Client: The target is a PRC-barrel domain-containing protein from Clostridia, possibly just one domain of it: MEDRGLDFKHKEVVNINDGKRLGFVQDVCADLESGKITSIIVPGRNNKFLSLFSDNNDIVIPWEHIHCIGEDLILVKI

The starting antibody Fv, with heavy (HC) and light (LC) chains each numbered sequentially, is: VH: QVQLVQSGGGVVQPGRSLKLSCLASGYTFTDYRMNWVKQRPGRGLEWIGRIRPANGRLHYNQDFKDRFTISRDKSKNTLYLQMNSLRPEDTAVYYCARTDGFSISDWGQGTLVTVSS VL: DIQMTQSPSTLSASVGDRVTITCKASENISIVASWYQQKPGKAPKLLIYGGSKLETGVPSRFSGSGSGTDFTLTISSLQPDDFATYYCGQYFKSPTTFGQGTKVEVK

Co-folded model of the target and the binder:
Amino acid sequence: MEDRGLDFKHKEVVNINDGKRLGFVQDVCADLESGKITSIIVPGRNNKFLSLFSDNNDIVIPWEHIHCIGEDLILVKI
Amino acid sequence: QVQLVQSGGGVVQPGRSLKLSCLASGYTFTDYRMNWVKQRPGRGLEWIGRIRPANGRLHYNQDFKDRFTISRDKSKNTLYLQMNSLRPEDTAVYYCARTDGFSISDWGQGTLVTVSS
Amino acid sequence: DIQMTQSPSTLSASVGDRVTITCKASENISIVASWYQQKPGKAPKLLIYGGSKLETGVPSRFSGSGSGTDFTLTISSLQPDDFATYYCGQYFKSPTTFGQGTKVEVK
């Protein structure tokens, strides 16, 4: 079976530099004027008490840090 | 610490079915993809398939897709392998295993299935 | 499917020897290759991931190198505990595939 889809949400993000998973893609950001994807979003870690009163801990990975997009993996350099 | 405890094996006759279980502990079960891997006596490793427990998304080795089904129960932190229409060449040790990033990093102890008349 | 071809299939060695095992992927898998050790009756044990990264608790005499299609596992000074079968594997593309194995045995 051939899967040529660019369904980002099923792909797992792994940092090449340390080999550690960052998690599964949650969302992507795009520039509305150009229509280009500018970043991918991986959900952050679970809340700590202080985090409940602050920003979402999502990890935003700019497109220029993406090394390779495979079938099941997105390899990034952070 | 990650633990994968397997059960459900045994000796069965050809044509019968068997369901293997793999109980996971020591990590958040739904965060990691899980695999089944077959190893025939004296042979190498053969990947059967992988599941994402969070949403049930599956990938199979085509050689197994017609007779083997991978599933899980999120409430029990348990991975399953349903094997139907068993044949003598299905005699093997079956491993459940967790994927972590670039690799299959954590393996269960293995479950022996023997298919003989 | 990505074929992983290991060589040699069997290797006779003595304690203290430098042992090298190679694995060739049939297409580019970047650095997404792993090495496993397996002893009889035991599950495989991850040694090296990401082509060259040492798994926690694995002795530093084990090292990995390579990217793309050619990967190497090296044991710098073989110890008695290292007589086992070694497999390479790739997780870059489904189906996940393994090399056929290399048995390292006492000379």
């Amino acid at each position: 079976m051939e899967d040529r889809g660019l369904d980002f949400k099923h792909k797992e993000v792994v940092n090449i530099n340390d080999g550690k998973r960052l998690g599964f893609v949650q969302d992507v950001c795009a520039d509305l004027e150009s229509g280009k994807i500018t970043s991918i979003i991986v959900p952050g870690r679970n809340n700590k008490f202080l985090s409940l009163f602050s920003d979402n801990n999502d990890i935003v990975i700019p497109w220029e840090h993406i090394h390779c997009i495979g079938e099941d993996l997105i390899l990034v350099k952070i | 610490q990650v633990q994968l405890v397997q059960s459900g094996g045994g000796v069965v006759q050809p044509g019968r079915s068997l369901k293997l279980s793999c109980l996971a502990s020591g990590y958040t079960f739904t965060d990691y993809r899980m695999n089944w891997v077959k190893q025939r006596p004296g042979r190498g490793l053969e990947w059967i398939g992988r599941i994402r427990p969070a949403n049930g998304r599956l990938h199979y080795n085509q050689d197994f897709k017609d007779r083997f089904t991978i599933s899980r129960d999120k409430s029990k932190n348990t991975l399953y392998l349903q094997m139907n229409s068993l044949r003598p060449e299905d005699t093997a040790v079956y491993y459940c295993a967790r994927t972590d990033g670039f690799s299959i990093s954590d393996w269960g102890q293995g479950t022996l299935v023997t298919v003989s008349s | 499917d990505i074929q992983m071809t290991q060589s040699p299939s069997t290797l006779s060695a003595s304690v203290g020897d430098r042992v090298t095992i190679t694995c060739k992927a049939s297409e580019n898998i970047s650095i997404v290759a792993s090495w496993y050790q397996q002893k009889p009756g035991k599950a495989p044990k991850l040694l090296i991931y990401g082509g060259s990264k040492l798994e926690t608790g694995v002795p530093s005499r084990f090292s990995g190198s390579g990217s793309g299609t050619d990967f190497t596992l090296t044991i710098s000074s073989l110890q008695p505990d290292d007589f086992a079968t070694y497999y390479c594997g790739q997780y870059f593309k489904s189906p996940t595939t393994f090399g056929q194995g290399t048995k390292v045995e006492v000379k």

What is the site like?

Consultant: The target's strands present hydrophobic Val14, Phe24, Leu73 and Leu75 among charged Glu12, Lys20 and Arg21. Helical Lys9 and His10 and loop residues Ile16 to Asp18 and Asp72 also contribute. Nothing here is assayed: every structure and binding effect is a model's prediction. Each trial is compared with the template, the best design so far.

Client: Does LC valine 32 to tryptophan weaken or strengthen the grip?

Consultant: It is predicted to weaken it greatly. The valine rests against target Leu75, while the mutant cannot be placed reliably on the target. The indole is probably too bulky there.

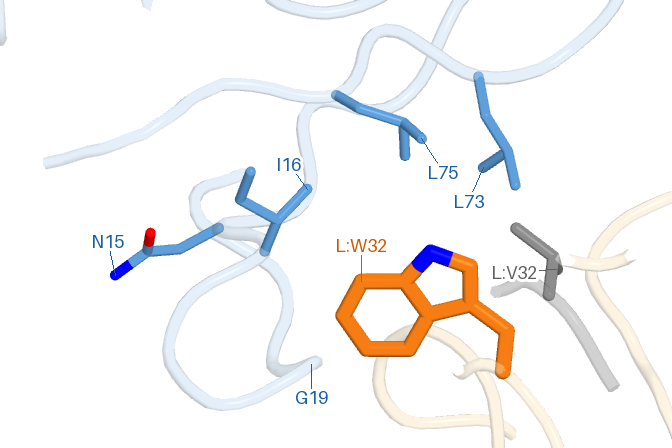
LC valine 32 to tryptophan near target Ile16, Leu73 and Leu75, with the old side chain gray, the new orange and target residues blue. Throughout, dashed lines are the polar contacts of just the one model drawn; only those that persist from model to model count as bonds in the text.

Client: Does HC arginine 33 to glycine strengthen or weaken the complex?

Consultant: It weakens the modelled complex. The arginine hydrogen-bonds to the backbone of target His10 and Asp72 and leans on Phe24. Glycine only grazes Phe24, and new contacts from LC Phe92 and Ser94 apparently cannot compensate.

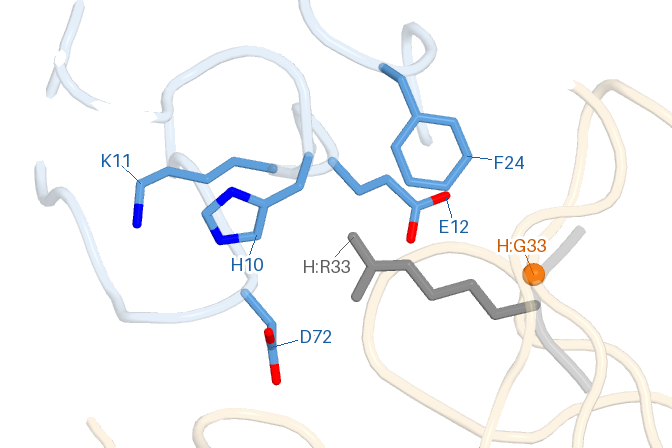
HC arginine 33 to glycine, with target His10, Phe24 and Asp72.

Client: What is the net effect of HC proline 53 to valine with HC alanine 54 to glycine?

Consultant: Essentially none is predicted. Neither CDR-H2 position keeps steady contact with the target before or after, which probably explains the tolerance.

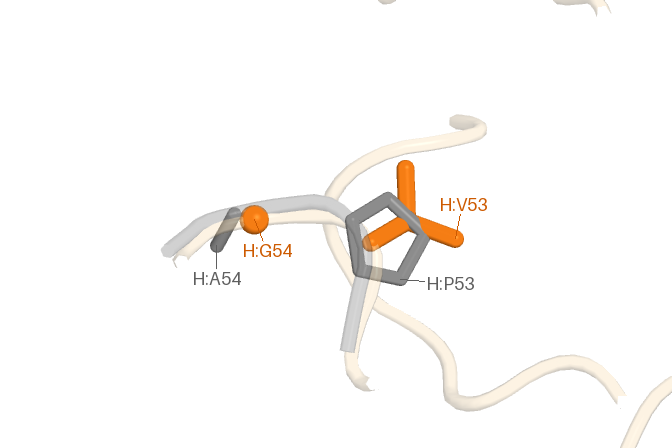
HC proline 53 to valine and alanine 54 to glycine, with no target residue close enough to draw.

Client: Is HC arginine 33 to alanine with LC tyrosine 91 to tryptophan a stronger binder or a weaker one?

Consultant: A weaker one, by prediction, with no dependable bound structure. Alanine cannot supply the arginine's hydrogen bonds, and the tyrosine only brushed target Leu73. Losing the arginine is a plausible cause, but the tryptophan may contribute.

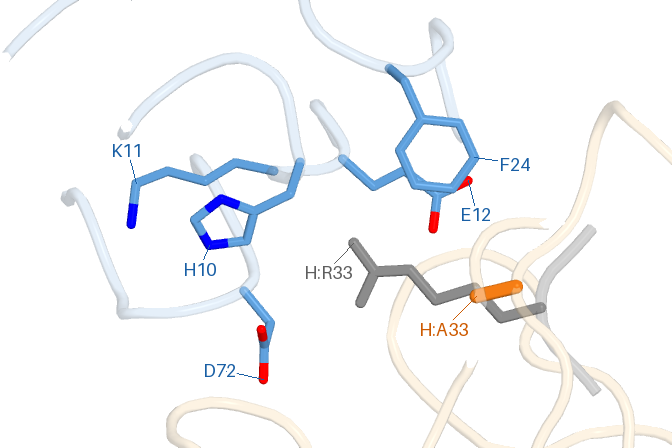
HC arginine 33 to alanine, with target His10, Phe24 and Asp72.

Client: Could HC glycine 101 to asparagine with LC lysine 53 to phenylalanine boost affinity?

Consultant: Yes, a gain is predicted, and this becomes the template. Where glycine hardly met the target, asparagine lies against Lys20 and hydrogen-bonds to the Arg21 backbone. The phenylalanine keeps the lysine's contacts with target Asp18 and Gly19 and adds Asn17. Meanwhile, HC Phe102 trades target Gly19 and Leu75 for Glu12 and Leu73, and HC Arg50 loses its salt bridge to target Asp72. Either mutation, or both, could be responsible.

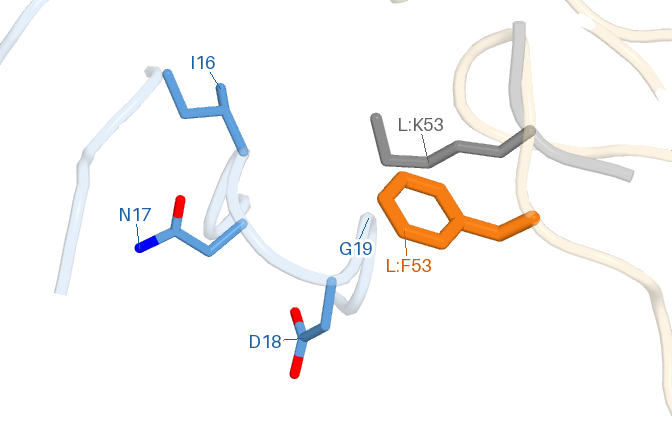
LC lysine 53 to phenylalanine, with target Asn17, Asp18 and Gly19.

Client: Does HC histidine 59 to serine loosen or tighten the grip?

Consultant: Neither; the predicted grip is essentially unchanged. The histidine touches and hydrogen-bonds to target Asp72, and the shorter serine loses that contact. HC Phe102 now meets Asp72, perhaps offsetting the loss.

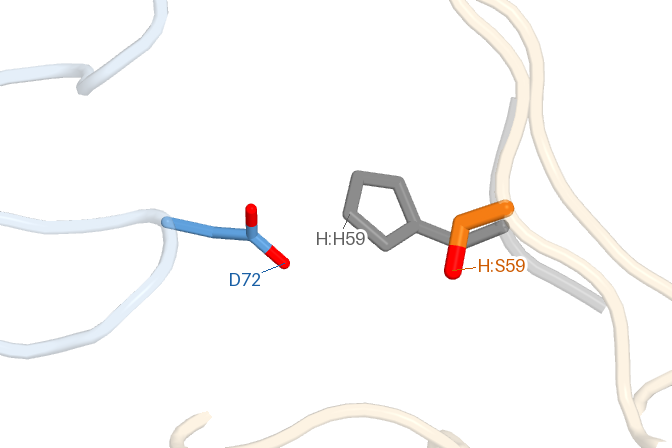
HC histidine 59 to serine, with target Asp72.

Client: Does LC serine 94 to phenylalanine strengthen or weaken the complex?

Consultant: It does neither in the model. Serine skims target Asp72, while the ring covers Glu71 and Asp72. HC Arg33 gains a salt bridge to Asp72 as HC His59 lets go, so this looks like an exchange of partners.

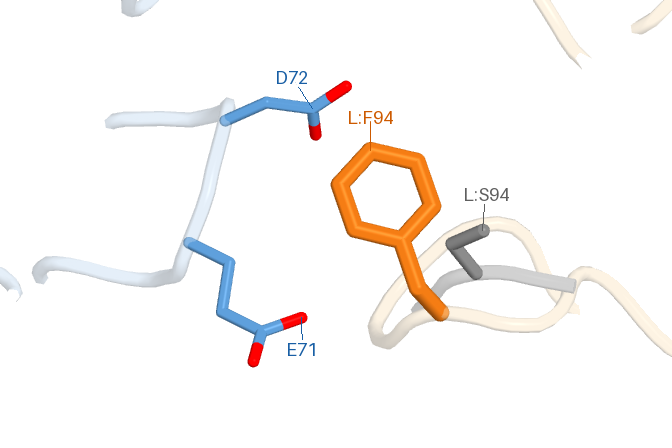
LC serine 94 to phenylalanine, with target Glu71 and Asp72.

Client: What is the net effect of HC asparagine 101 to glycine with LC phenylalanine 53 to asparagine?

Consultant: A large predicted loss. Glycine gives up the contact with target Lys20 and the bond to the Arg21 backbone, and the new asparagine scarcely reaches target Asp18 and Gly19. This supports the earlier pair without separating its members.

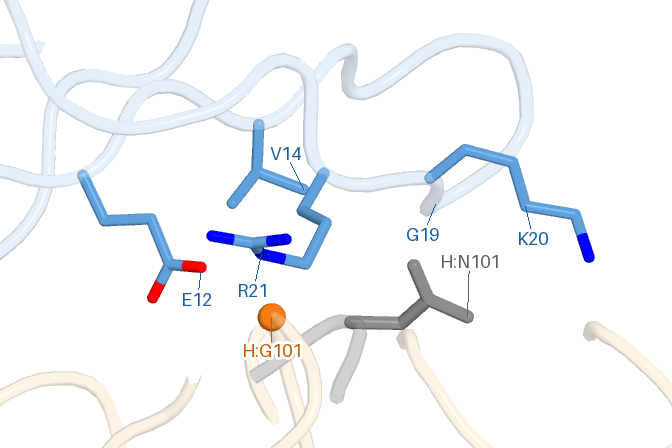
HC asparagine 101 to glycine, with target Lys20 and Arg21.

Client: Is HC arginine 52 to methionine with LC phenylalanine 53 to arginine stronger or weaker than the template?

Consultant: Far weaker in the prediction, and its position on the target is uncertain. HC Arg52 lay on target Phe24 and donated a hydrogen bond to the Lys9 backbone, which methionine's side chain cannot do. The ring against target Asn17 to Gly19 also goes, so the blame cannot be divided.

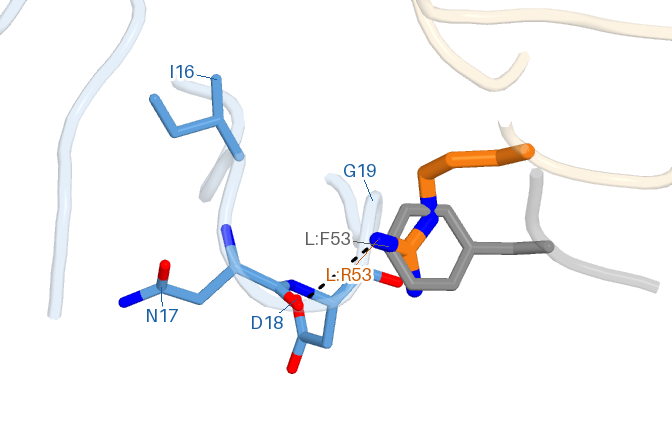
LC phenylalanine 53 to arginine, with target Asn17, Asp18 and Gly19.

Client: Could HC asparagine 101 to aspartate boost binding?

Consultant: No, it is expected to reduce it. Aspartate keeps the asparagine's contacts and adds a salt bridge to target Lys20, but HC Phe102 loses target Glu12 and LC Phe92 loses target Leu73. Stripping water from a charged group may cost more than the bridge returns.

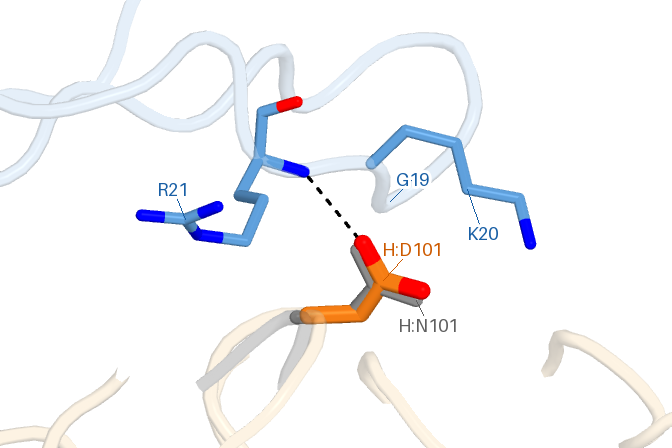
HC asparagine 101 to aspartate, with target Gly19, Lys20 and Arg21.

Client: Do LC serine 30 to methionine and LC serine 94 to leucine weaken or strengthen the grip?

Consultant: Neither; the computed grip stays about level. Methionine settles against target Leu75, which serine only grazed, while leucine remains marginal at target Asp72. HC Arg50 regains its bridge to Asp72 and HC His59 packs less closely there.

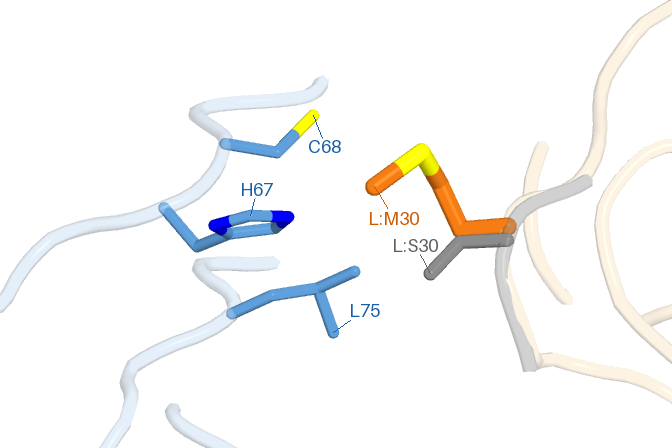
LC serine 30 to methionine, with target His67, Cys68 and Leu75.

Client: Does LC phenylalanine 92 to histidine strengthen or weaken the complex?

Consultant: It weakens the predicted complex. Phenylalanine sits against target Cys68 and Leu73, and histidine hardly touches them. A smaller, more polar ring seems a poorer match for this hydrophobic patch.

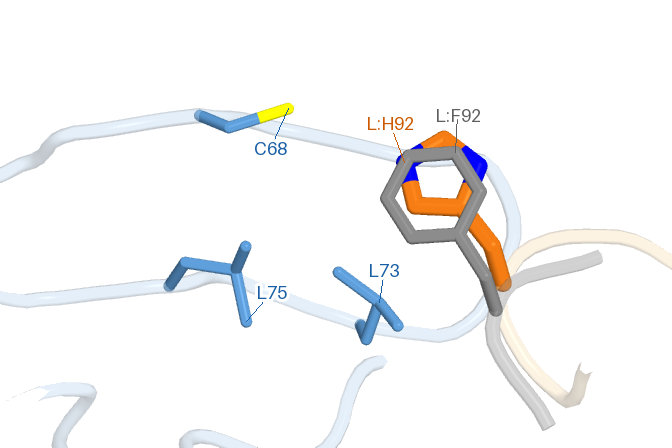
LC phenylalanine 92 to histidine, with target Cys68, Leu73 and Leu75.

Client: What is the net effect of HC phenylalanine 102 to leucine?

Consultant: A predicted net gain, so the leucine joins the template. Both side chains contact target Glu12, Val14 and Leu73, so the contacts alone don't explain it. A compact, branched side chain may simply fit better.

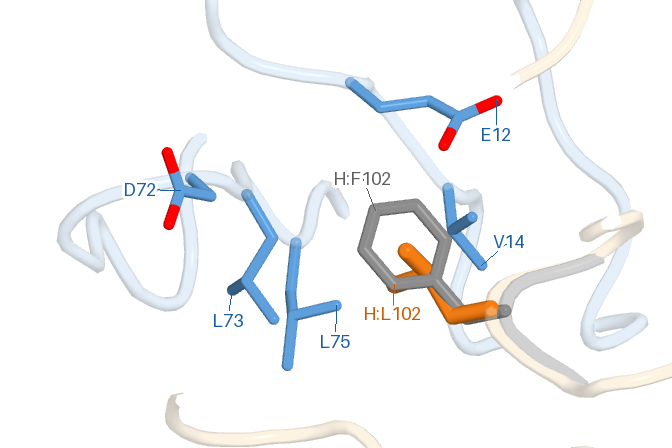
HC phenylalanine 102 to leucine, with target Glu12, Val14 and Leu73.

Client: Is HC leucine 102 to phenylalanine with LC isoleucine 31 to phenylalanine a stronger binder or a weaker one?

Consultant: A much weaker one, as modelled. HC Phe102 adds target Asp72 to the leucine's contacts, and LC Phe31 reaches beyond target Ile16 to Val14 and Leu75. Giving up the leucine presumably costs something, and two rings around Val14 may crowd each other.

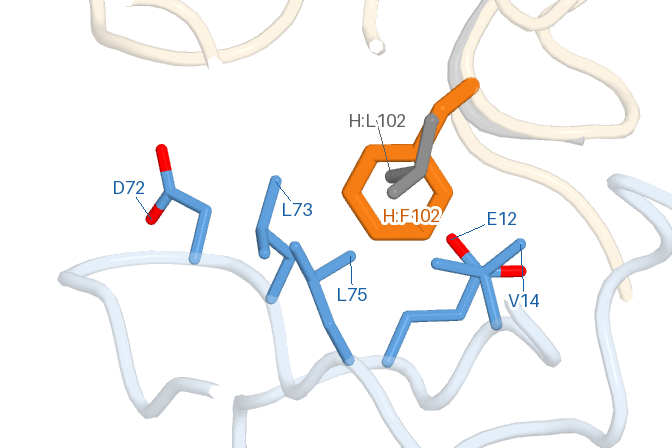
HC leucine 102 to phenylalanine, with target Glu12, Val14, Asp72 and Leu73.

Client: Could HC tyrosine 32 to arginine with LC tyrosine 91 to glutamine raise affinity?

Consultant: No, predicted binding stays level. Arginine lies against target Arg21 as tyrosine did, though with like charges now close, and glutamine stays peripheral to target Leu73. HC Asp31 and Arg33 lose hydrogen bonds to target Arg21 and His10, respectively. The contacts don't explain why this is tolerated.

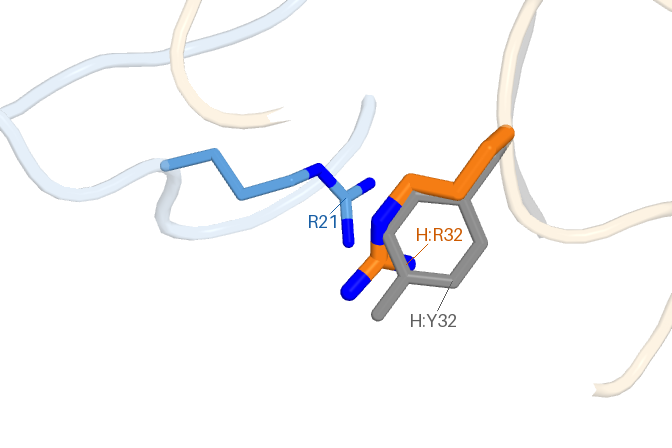
HC tyrosine 32 to arginine, with target Arg21.

Client: With HC Leu102 in place, does HC asparagine 101 to aspartate weaken or strengthen the grip?

Consultant: It is predicted to weaken it greatly. The salt bridge to target Lys20 forms again, but HC Leu102 loses target Glu12, LC Tyr49 stops packing against Lys20, and LC Phe92 loses target Leu73. In both templates, the charge seems to unsettle the surrounding fit.

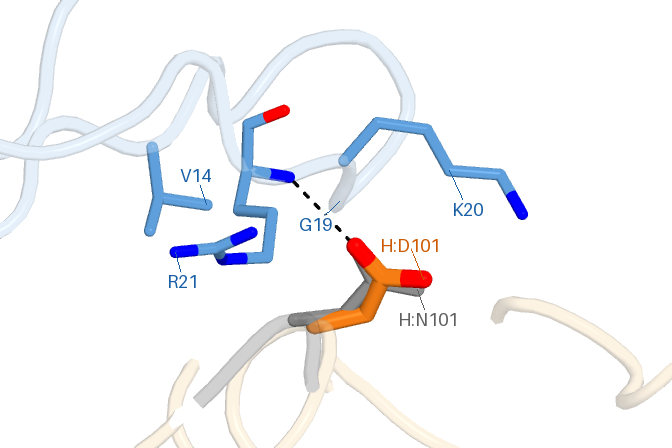
HC asparagine 101 to aspartate, with target Val14, Lys20 and Arg21.

Client: Do HC arginine 57 to tyrosine and LC tyrosine 49 to tryptophan strengthen or weaken the complex?

Consultant: They weaken the modelled complex considerably. HC Tyr57 meets target His10 as the arginine did. The tryptophan keeps target Gly19 but loses the tyrosine's packing and hydrogen bond with Lys20, while HC Asn101 loses Lys20 and LC Phe53 loses target Asn17. That points toward the tryptophan, though it is not tested alone.

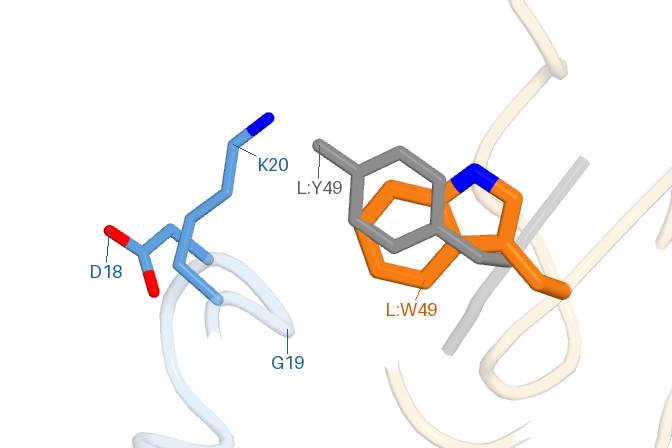
LC tyrosine 49 to tryptophan, with target Asp18, Gly19 and Lys20.

Client: Which design is best overall?

Consultant: The one carrying HC glycine 101 to asparagine, HC phenylalanine 102 to leucine and LC lysine 53 to phenylalanine. It is predicted to bind far better than the start, with a confidently modelled interface.

Its sequence is: VH: QVQLVQSGGGVVQPGRSLKLSCLASGYTFTDYRMNWVKQRPGRGLEWIGRIRPANGRLHYNQDFKDRFTISRDKSKNTLYLQMNSLRPEDTAVYYCARTDNLSISDWGQGTLVTVSS VL: DIQMTQSPSTLSASVGDRVTITCKASENISIVASWYQQKPGKAPKLLIYGGSFLETGVPSRFSGSGSGTDFTLTISSLQPDDFATYYCGQYFKSPTTFGQGTKVEVK

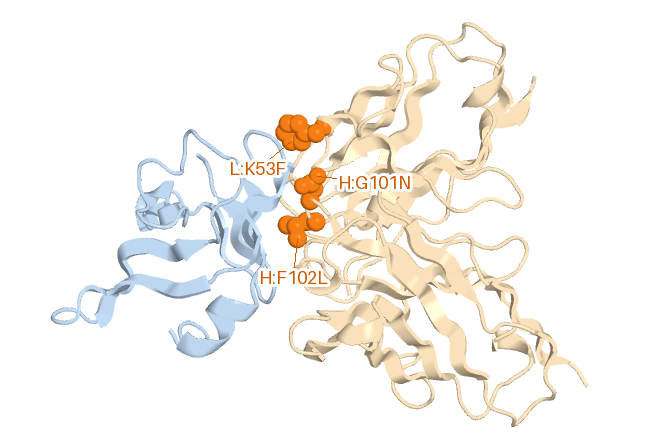
The whole final complex, with the target pale blue, the binder pale orange and side chains that differ from the start as orange spheres.

Client: What does this target want from a binder?

Consultant: The predictions favor hydrogen bonds to its backbone: HC Arg33 to His10 and Asp72, neutral HC Asn101 to Arg21, and probably HC Arg52 to Lys9. On the target's hydrophobic strands, they favor compact HC Leu102 and LC Val32, with LC Phe92 against Cys68 and Leu73. LC Phe53 and Tyr49 appear to suit target Asn17 to Lys20, although that evidence comes from paired mutations.

HC 32, 53, 54 and 59 and LC 30, 91 and 94 tolerate some substitutions without predicted gain. The predictions argue against removing HC Arg33, aspartate at HC 101, histidine at LC 92, and larger rings at LC 32 and possibly LC 31 and 49. An extra contact or salt bridge does not by itself improve predicted binding.